# A minibinder against a Hoeflea thioesterase

Target, a thioesterase from Hoeflea sp. (possibly one domain of it): MQDDLSLLTLPRSELIVSEDWIDDNRHMNAAYYTVAVKDPALLAHDSWDYGRDFRRRSNQSNFVYNAQVVYLRELLLGDRLAVTTLLKETDGKRIRLLFEIYNADQDYLAALVQYLVIHVDLGPPPRAVNMPDPLAARLRRVQAAHAGYPLPPEADRLLAMPLKPR

Starting binder, 87 residues: MSNEEKIKELVEKIDIDIKSVVKLMQKFADELGKKEGINAFKFKKKMWDVIGKSKTLEEFLLKYGEKLTPEEQEFQLKVLEEILKEQ

A model of the two together, with the target as the first chain:
């Protein structure tokens, strides 16, 4: 069984803002923040034994069905990024992931990305199913380890236009 | 007495596990940080930078103290004293 203390170290990836991600103003385009979390998500899933090896042995995987991005501060070409991944919620069929995207050199939080993800049997045809009990239990231990991690209030923000203060 | 020596002295008195210490440290950071002039959010983030890389409570608290400013180190000691009262 994986050491519960090691679960307190969040999965972390480093990457560089690519030329392909930049708009004409040399800012990272909004569309690429989900691209930036692709490899971090793979790393996190692998670290939970819910990645490629799991898929190969079980014919089961997971699909993203909803996403939220909160853009806090711009990123520029060549910026070094650090992405951390939290497992925020799980219910034995679904998970909610939260990614923090940092500018690693200037030490600021640039964005939050959250995914809703559902467990699937690939079939064919693919269909949503409950997780096997060992997987569900493993992910609940990960979620419990991550639960106390401090997040800014934007992590709980719903997409809405709040009323302006008077 | 050095900050390291103060931490080691307090650690000897703590009789709860690391996960419980982490939980209480976050509780007291939130409760006391503003009054003590400490940014509770940054204080807690620094804790999470080291906790998973530590094998013992003493190692954790010493590594944590190394990432703190002098003012935050003083606050860490105060939080540890509150944890001792709680246990």
């Amino acid at each position: 069984m994986q050491d519960d203390l090691s679960l307190l170290t969040l999965p972390r990836s480093e990457l560089i803002v690519s030329e392909d991600w930049i708009d004409d103003n040399r800012h990272m385009n909004a569309a690429y923040y989900t691209v930036a979390v692709k490899d971090p998500a793979l790393l996190a899933h692998d670290s939970w034994d819910y990645g490629r090896d799991f898929r190969r042995r079980s014919n089961q995987s997971n699909f993203v069905y909803n996403a939220q991005v909160v853009y806090l501060r711009e990123l520029l070409l060549g910026d070094r990024l650090a992405v951390t991944t939290l497992l925020k919620e799980t219910d034995g069929k679904r998970i909610r992931l939260l990614f923090e995207i940092y500018n690693a050199d200037q030490d600021y939080l640039a964005a939050l990305v959250q995914y809703l993800v559902i467990h699937v049997d690939l079939g064919p045809p693919p269909r949503a199913v409950n997780m096997p009990d060992p997987l569900a239990a493993r992910l609940r231990r990960v979620q419990a380890a991550h639960a106390g991690y401090p997040l800014p209030p934007e992590a709980d923000r719903l997409l809405a236009m709040p009323l302006k203060p008077r | 007495m050095s900050n390291e020596e103060k931490i080691k002295e307090l650690v000897e008195k703590i009789d709860i596990d690391i996960k419980s210490v982490v939980k209480l440290m976050q509780k007291f950071a939130d409760e006391l940080g503003k009054k003590e002039g400490i940014n509770a959010f940054k204080f807690k983030k620094k804790m999470w930078d080291v906790i998973g890389k530590s094998k013992t409570l003493e190692e954790f608290l010493l590594k944590y103290g190394e990432k703190l400013t002098p003012e935050e180190q003083e606050f860490q000691l105060k939080v540890l004293e509150e944890i001792l009262k709680e246990q």

The site joins the target's N-terminal segment (D3 to T9), a loop (G148 to P152) and strand residues including E100 and Y102. The binder meets it with helices 2 and 3 and the loop after helix 3. All structures and binding effects here are computed, not measured. Each step alters the parent, meaning the best design so far.

## Helix 3 and the surrounding scaffold

Step 1 combines K19R in helix 2 with K45M in helix 3. Predicted affinity falls far below the parent's. In the parent, K19 forms a salt bridge with target D4. Binder K45 pairs with target E100, hydrogen-bonds to Y102, Y149 and the P150 backbone, and lies against Y149 and P150. The variant cannot be placed reliably on the target. Methionine lacks lysine's charged amine, a likely cause, though K19R may contribute.

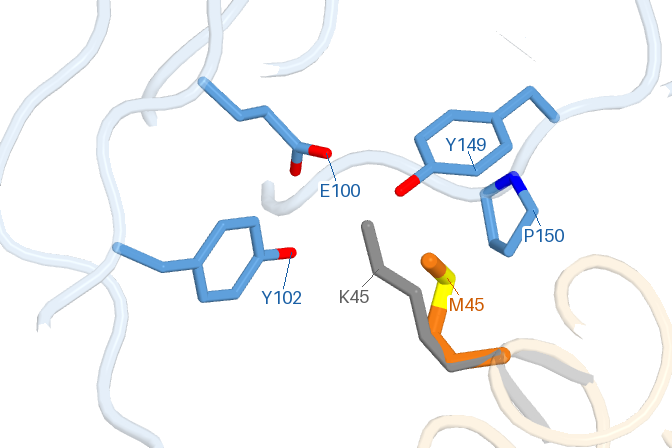
K45M laid onto the parent's pose, with the old side chain gray, the new one orange, and target E100, Y102, Y149 and P150 blue. In every panel, a dashed line is a polar contact in that particular model; only those that persist from model to model count as bonds in the text.

Step 2 makes M25A in helix 2. The variant is predicted to bind about as strongly as the parent, which is retained. Neither side chain keeps contact with the target, and methionine's bulk appears dispensable here.

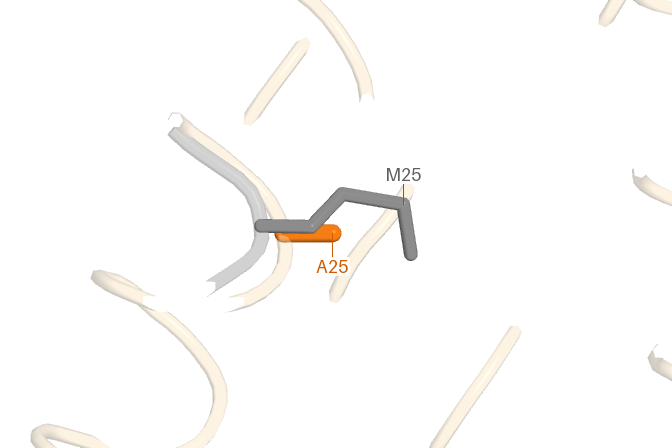
M25A, with no target residue near enough to draw.

Step 3 pairs K45I with I51D, in the loop after helix 3. Modelled recognition of the target is far poorer. No dependable binding geometry emerges. Isoleucine cannot supply the polar bonds of K45, while aspartate puts a charge where I51 rested against target L8. Either change could be responsible.

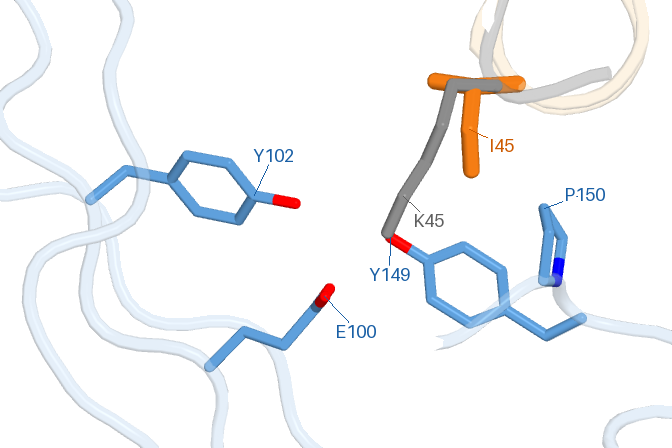
K45I laid onto the parent's pose, beside target E100, Y102, Y149 and P150.

Step 4 introduces V79I in helix 5, and the binder is expected to be neither appreciably tighter nor weaker. Both residues are branched and hydrophobic, and neither engages the target. V79 stays.

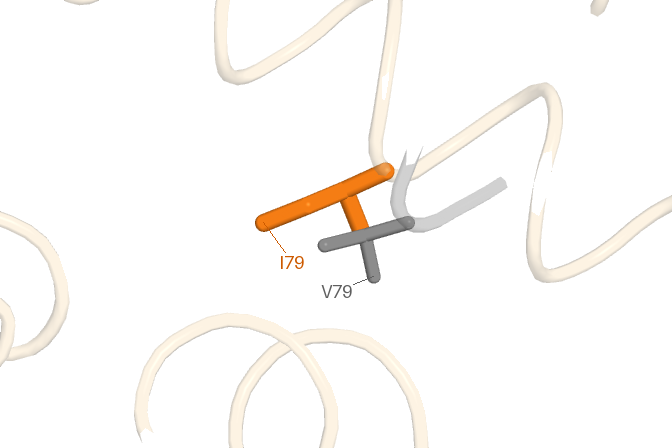
V79I, with no target residue within drawing range.

Step 5 tests K45D alone. Computed affinity stands far below the parent's. The variant has no trustworthy placement, and this time position 45 is isolated as the cause. Aspartate is probably too short for lysine's partners, cannot donate its hydrogen bonds, and would repel target E100.

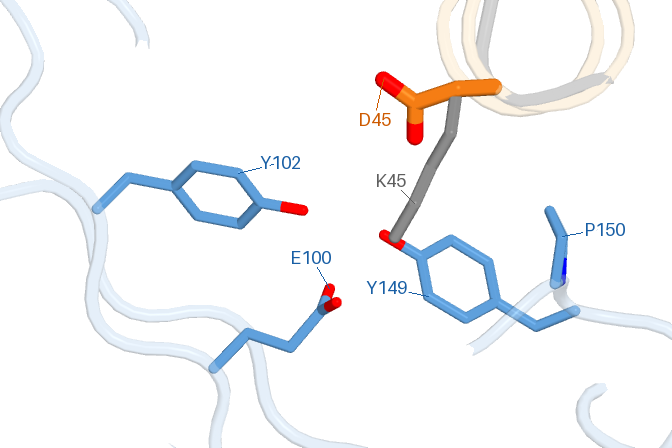
K45D laid onto the parent's pose, facing target E100, Y102, Y149 and P150.

Step 6 builds M47L, which is predicted to bind much as the parent does. Although position 47 lies in helix 3, neither residue touches the target consistently, which may be why the swap matters little. It is not carried forward.

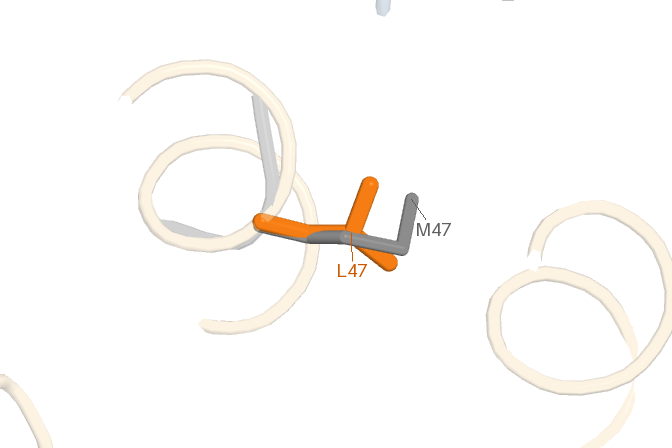
M47L, with no target residue close enough to show.

## Helix 4 and the loop before it

Step 7 makes Y64F in helix 4. Predicted recognition improves, and the variant becomes the parent. Neither ring has a lasting contact with the target, so contacts do not explain the gain. Removing the hydroxyl may suit the binder's own hydrophobic packing.

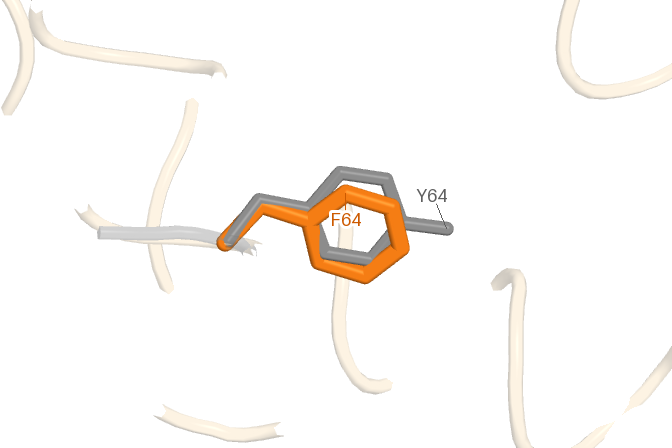
Y64F, with no target residue near enough to draw.

Step 8 introduces L61A and F64Y, both in helix 4, and the binder is predicted to weaken. Neither position engages the target before or after. The pair undoes the previous substitution and shortens a leucine that may support the fold, but the two effects cannot be separated.

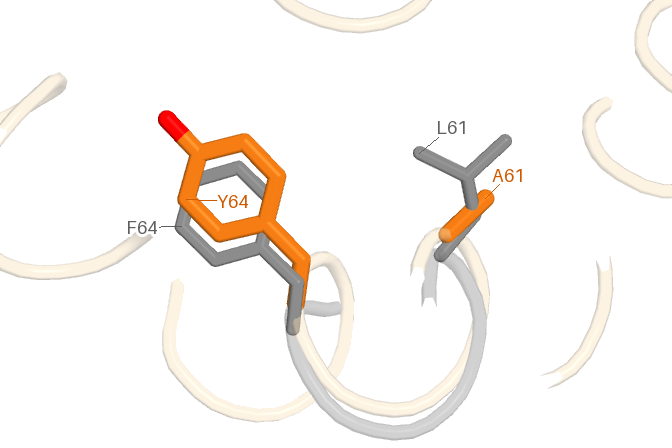
L61A and F64Y, with no target residue within drawing range.

Step 9 makes I51V in the loop. Modelled affinity rises above the parent's, and V51 is carried forward with F64. Valine sits against target L8 just as isoleucine did. Being one carbon smaller, it may fit more comfortably, though the unchanged partner leaves the reason open.

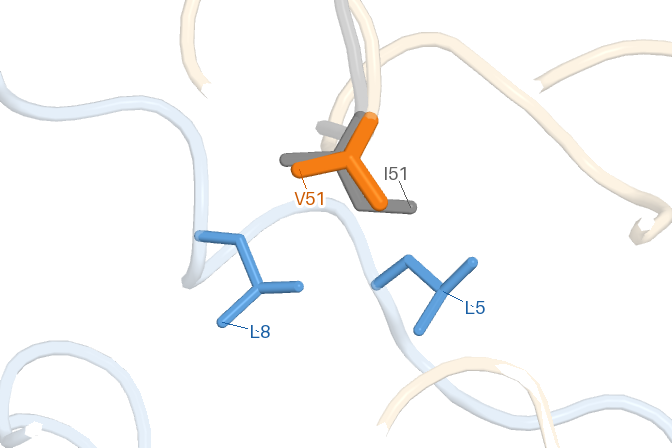
I51V beside target L5 and L8.

Step 10 combines L24E in helix 2 with V51I. The variant is computed to be a much weaker binder. I51 still meets target L8, and the backbone of binder G52 regains a hydrogen bond to target T9 that the starting design had. Position 24 holds no contact with the target in either form. Glutamate there may disturb the binder's fold, on top of the cost of reversing step 9.

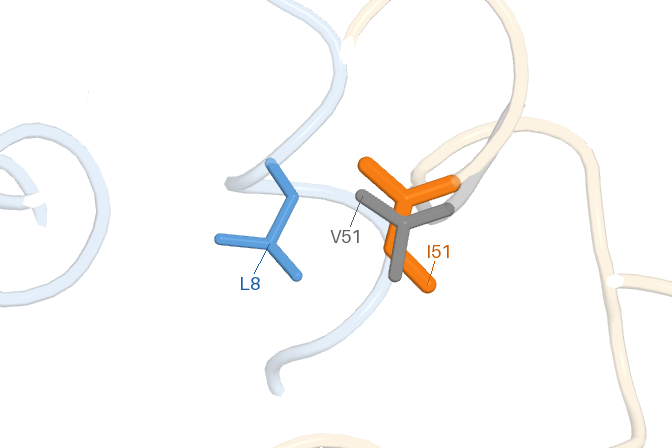
V51I beside target L8.

## Helices 2 and 3 along the target's loops

Step 11 pairs K19R with Q26R, both in helix 2. Predicted recognition is far poorer. In this parent, K19 lies against target L5. Arginine keeps that contact and adds a hydrogen bond to the target's D4 backbone, while binder W48 gains one to the L8 backbone. R26 still touches target G148 but loses glutamine's hydrogen bond to its backbone. That loss may outweigh the new bonds, although neither substitution is tested alone.

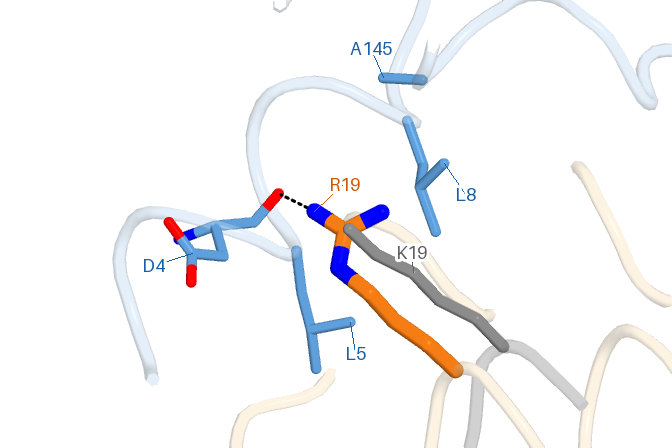
K19R among target D4, L5, L8 and A145.

Step 12 introduces F41Y and W48E in helix 3, and the binder is expected to become much weaker. In the parent, F41 covers target P150, L151 and P152, and W48 spans target L8, G148, Y149 and P150. The variant finds no reliable position on the target. Trading tryptophan's broad ring for a carboxylate is the likelier problem, but tyrosine's added hydroxyl cannot be excluded.

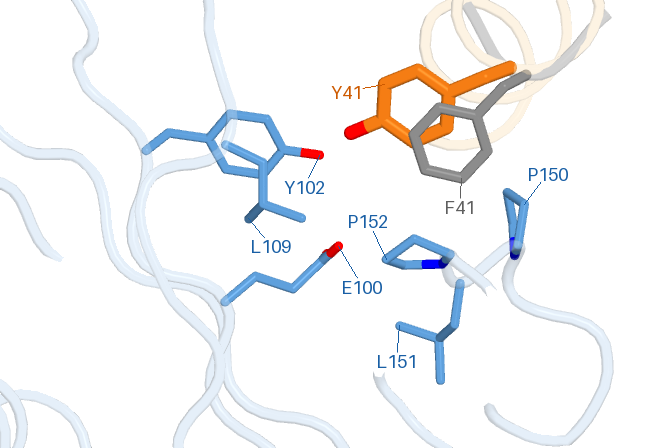
F41Y laid onto the parent's pose, with target E100, Y102, L109, P150, L151 and P152.

Step 13 combines M25A with F41L. Predicted affinity stands above the parent's, and both substitutions are carried forward. Leucine keeps the contacts with target P150, L151 and P152. Binder K45 retains its polar bonds but no longer rests against target Y149 and P150. M25A made little difference in step 2, which hints that leucine suits this proline-rich patch better than phenylalanine. The parent has changed since then, however, so the gain belongs to the pair.

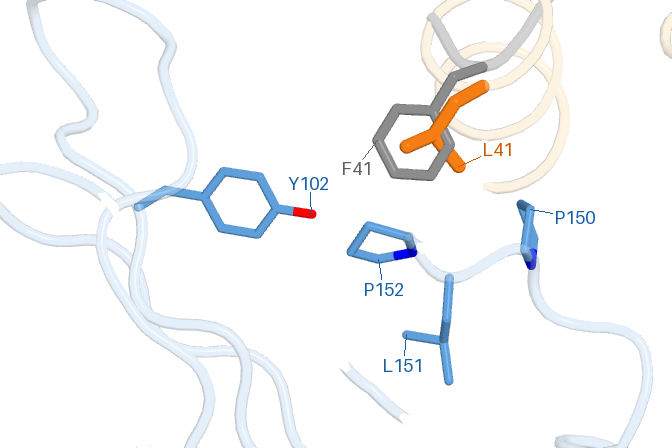
F41L beside target Y102, P150, L151 and P152.

Step 14 builds K19G, predicted to be a far weaker binder than the parent. Here K19 forms a salt bridge with target D3 and leans on L5. Glycine loses both contacts and may also destabilize helix 2. A new salt bridge between binder K42 and target D107 evidently does not compensate.

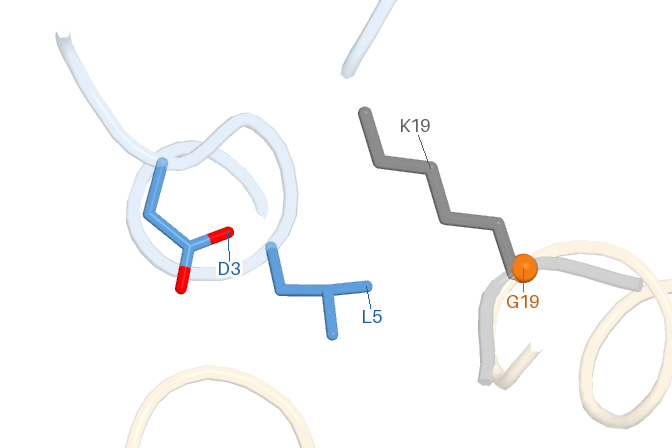
K19G beside target D3 and L5.

Step 15 makes K45E, and modelled recognition is far poorer. The parent's lysine bonds to target E100, Y102, Y149 and the P150 backbone, whereas the variant has no convincing bound arrangement. Glutamate reaches further than the aspartate of step 5, so the common problem is probably an acid replacing a positive hydrogen-bond donor.

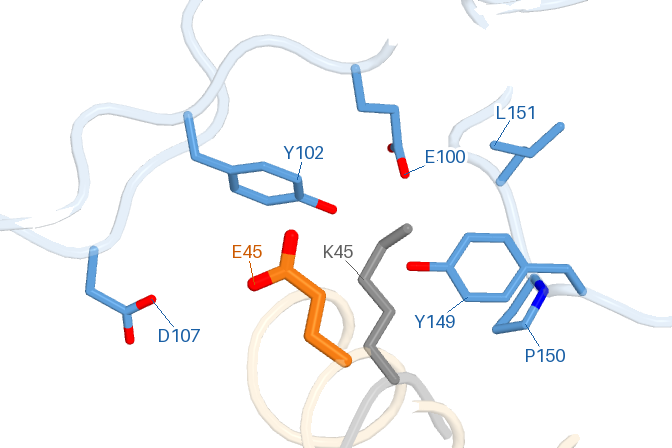
K45E laid onto the parent's pose, with target E100, Y102, D107, Y149, P150 and L151.

## The whole interface

The best design comes from step 13. It carries M25A, F41L, I51V and Y64F, and is predicted to bind far better than the starting design, with a confidently modelled interface.

Final binder: MSNEEKIKELVEKIDIDIKSVVKLAQKFADELGKKEGINALKFKKKMWDVVGKSKTLEEFLLKFGEKLTPEEQEFQLKVLEEILKEQ

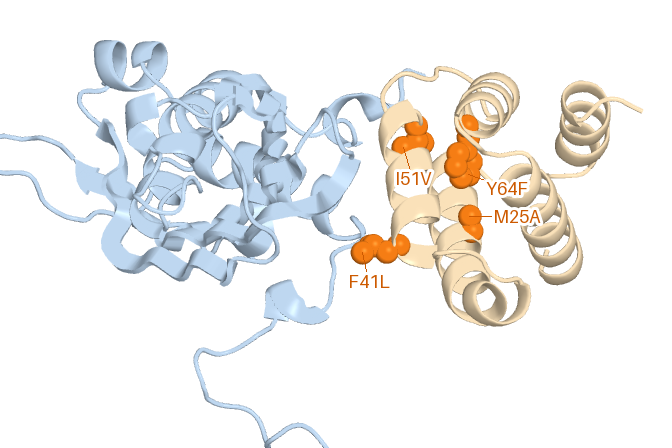
The final complex, with the target pale blue, the binder pale orange, and side chains that differ from the start as orange spheres.

The predictions favor lysine at binder position 45, donating hydrogen bonds beside target E100, with nonpolar side chains around it: leucine at 41 over target P150 to P152, tryptophan at 48 between target L8 and the G148 loop, and valine at 51 on L8. In helix 2, they favor lysine at 19 near the target's acidic N-terminus and glutamine at 26 bonding to the G148 backbone, though positions 26, 41 and 48 change only in paired substitutions. Binder I18 and K44 touch target L5 and P150, respectively, and are untested. Away from the interface, phenylalanine is preferred to tyrosine at 64.

The predictions argue against acids at 45 and glycine at 19. On the less direct evidence of paired substitutions, they also disfavor nonpolar residues at 45, acids at 24, 48 or 51, and arginine at both 19 and 26.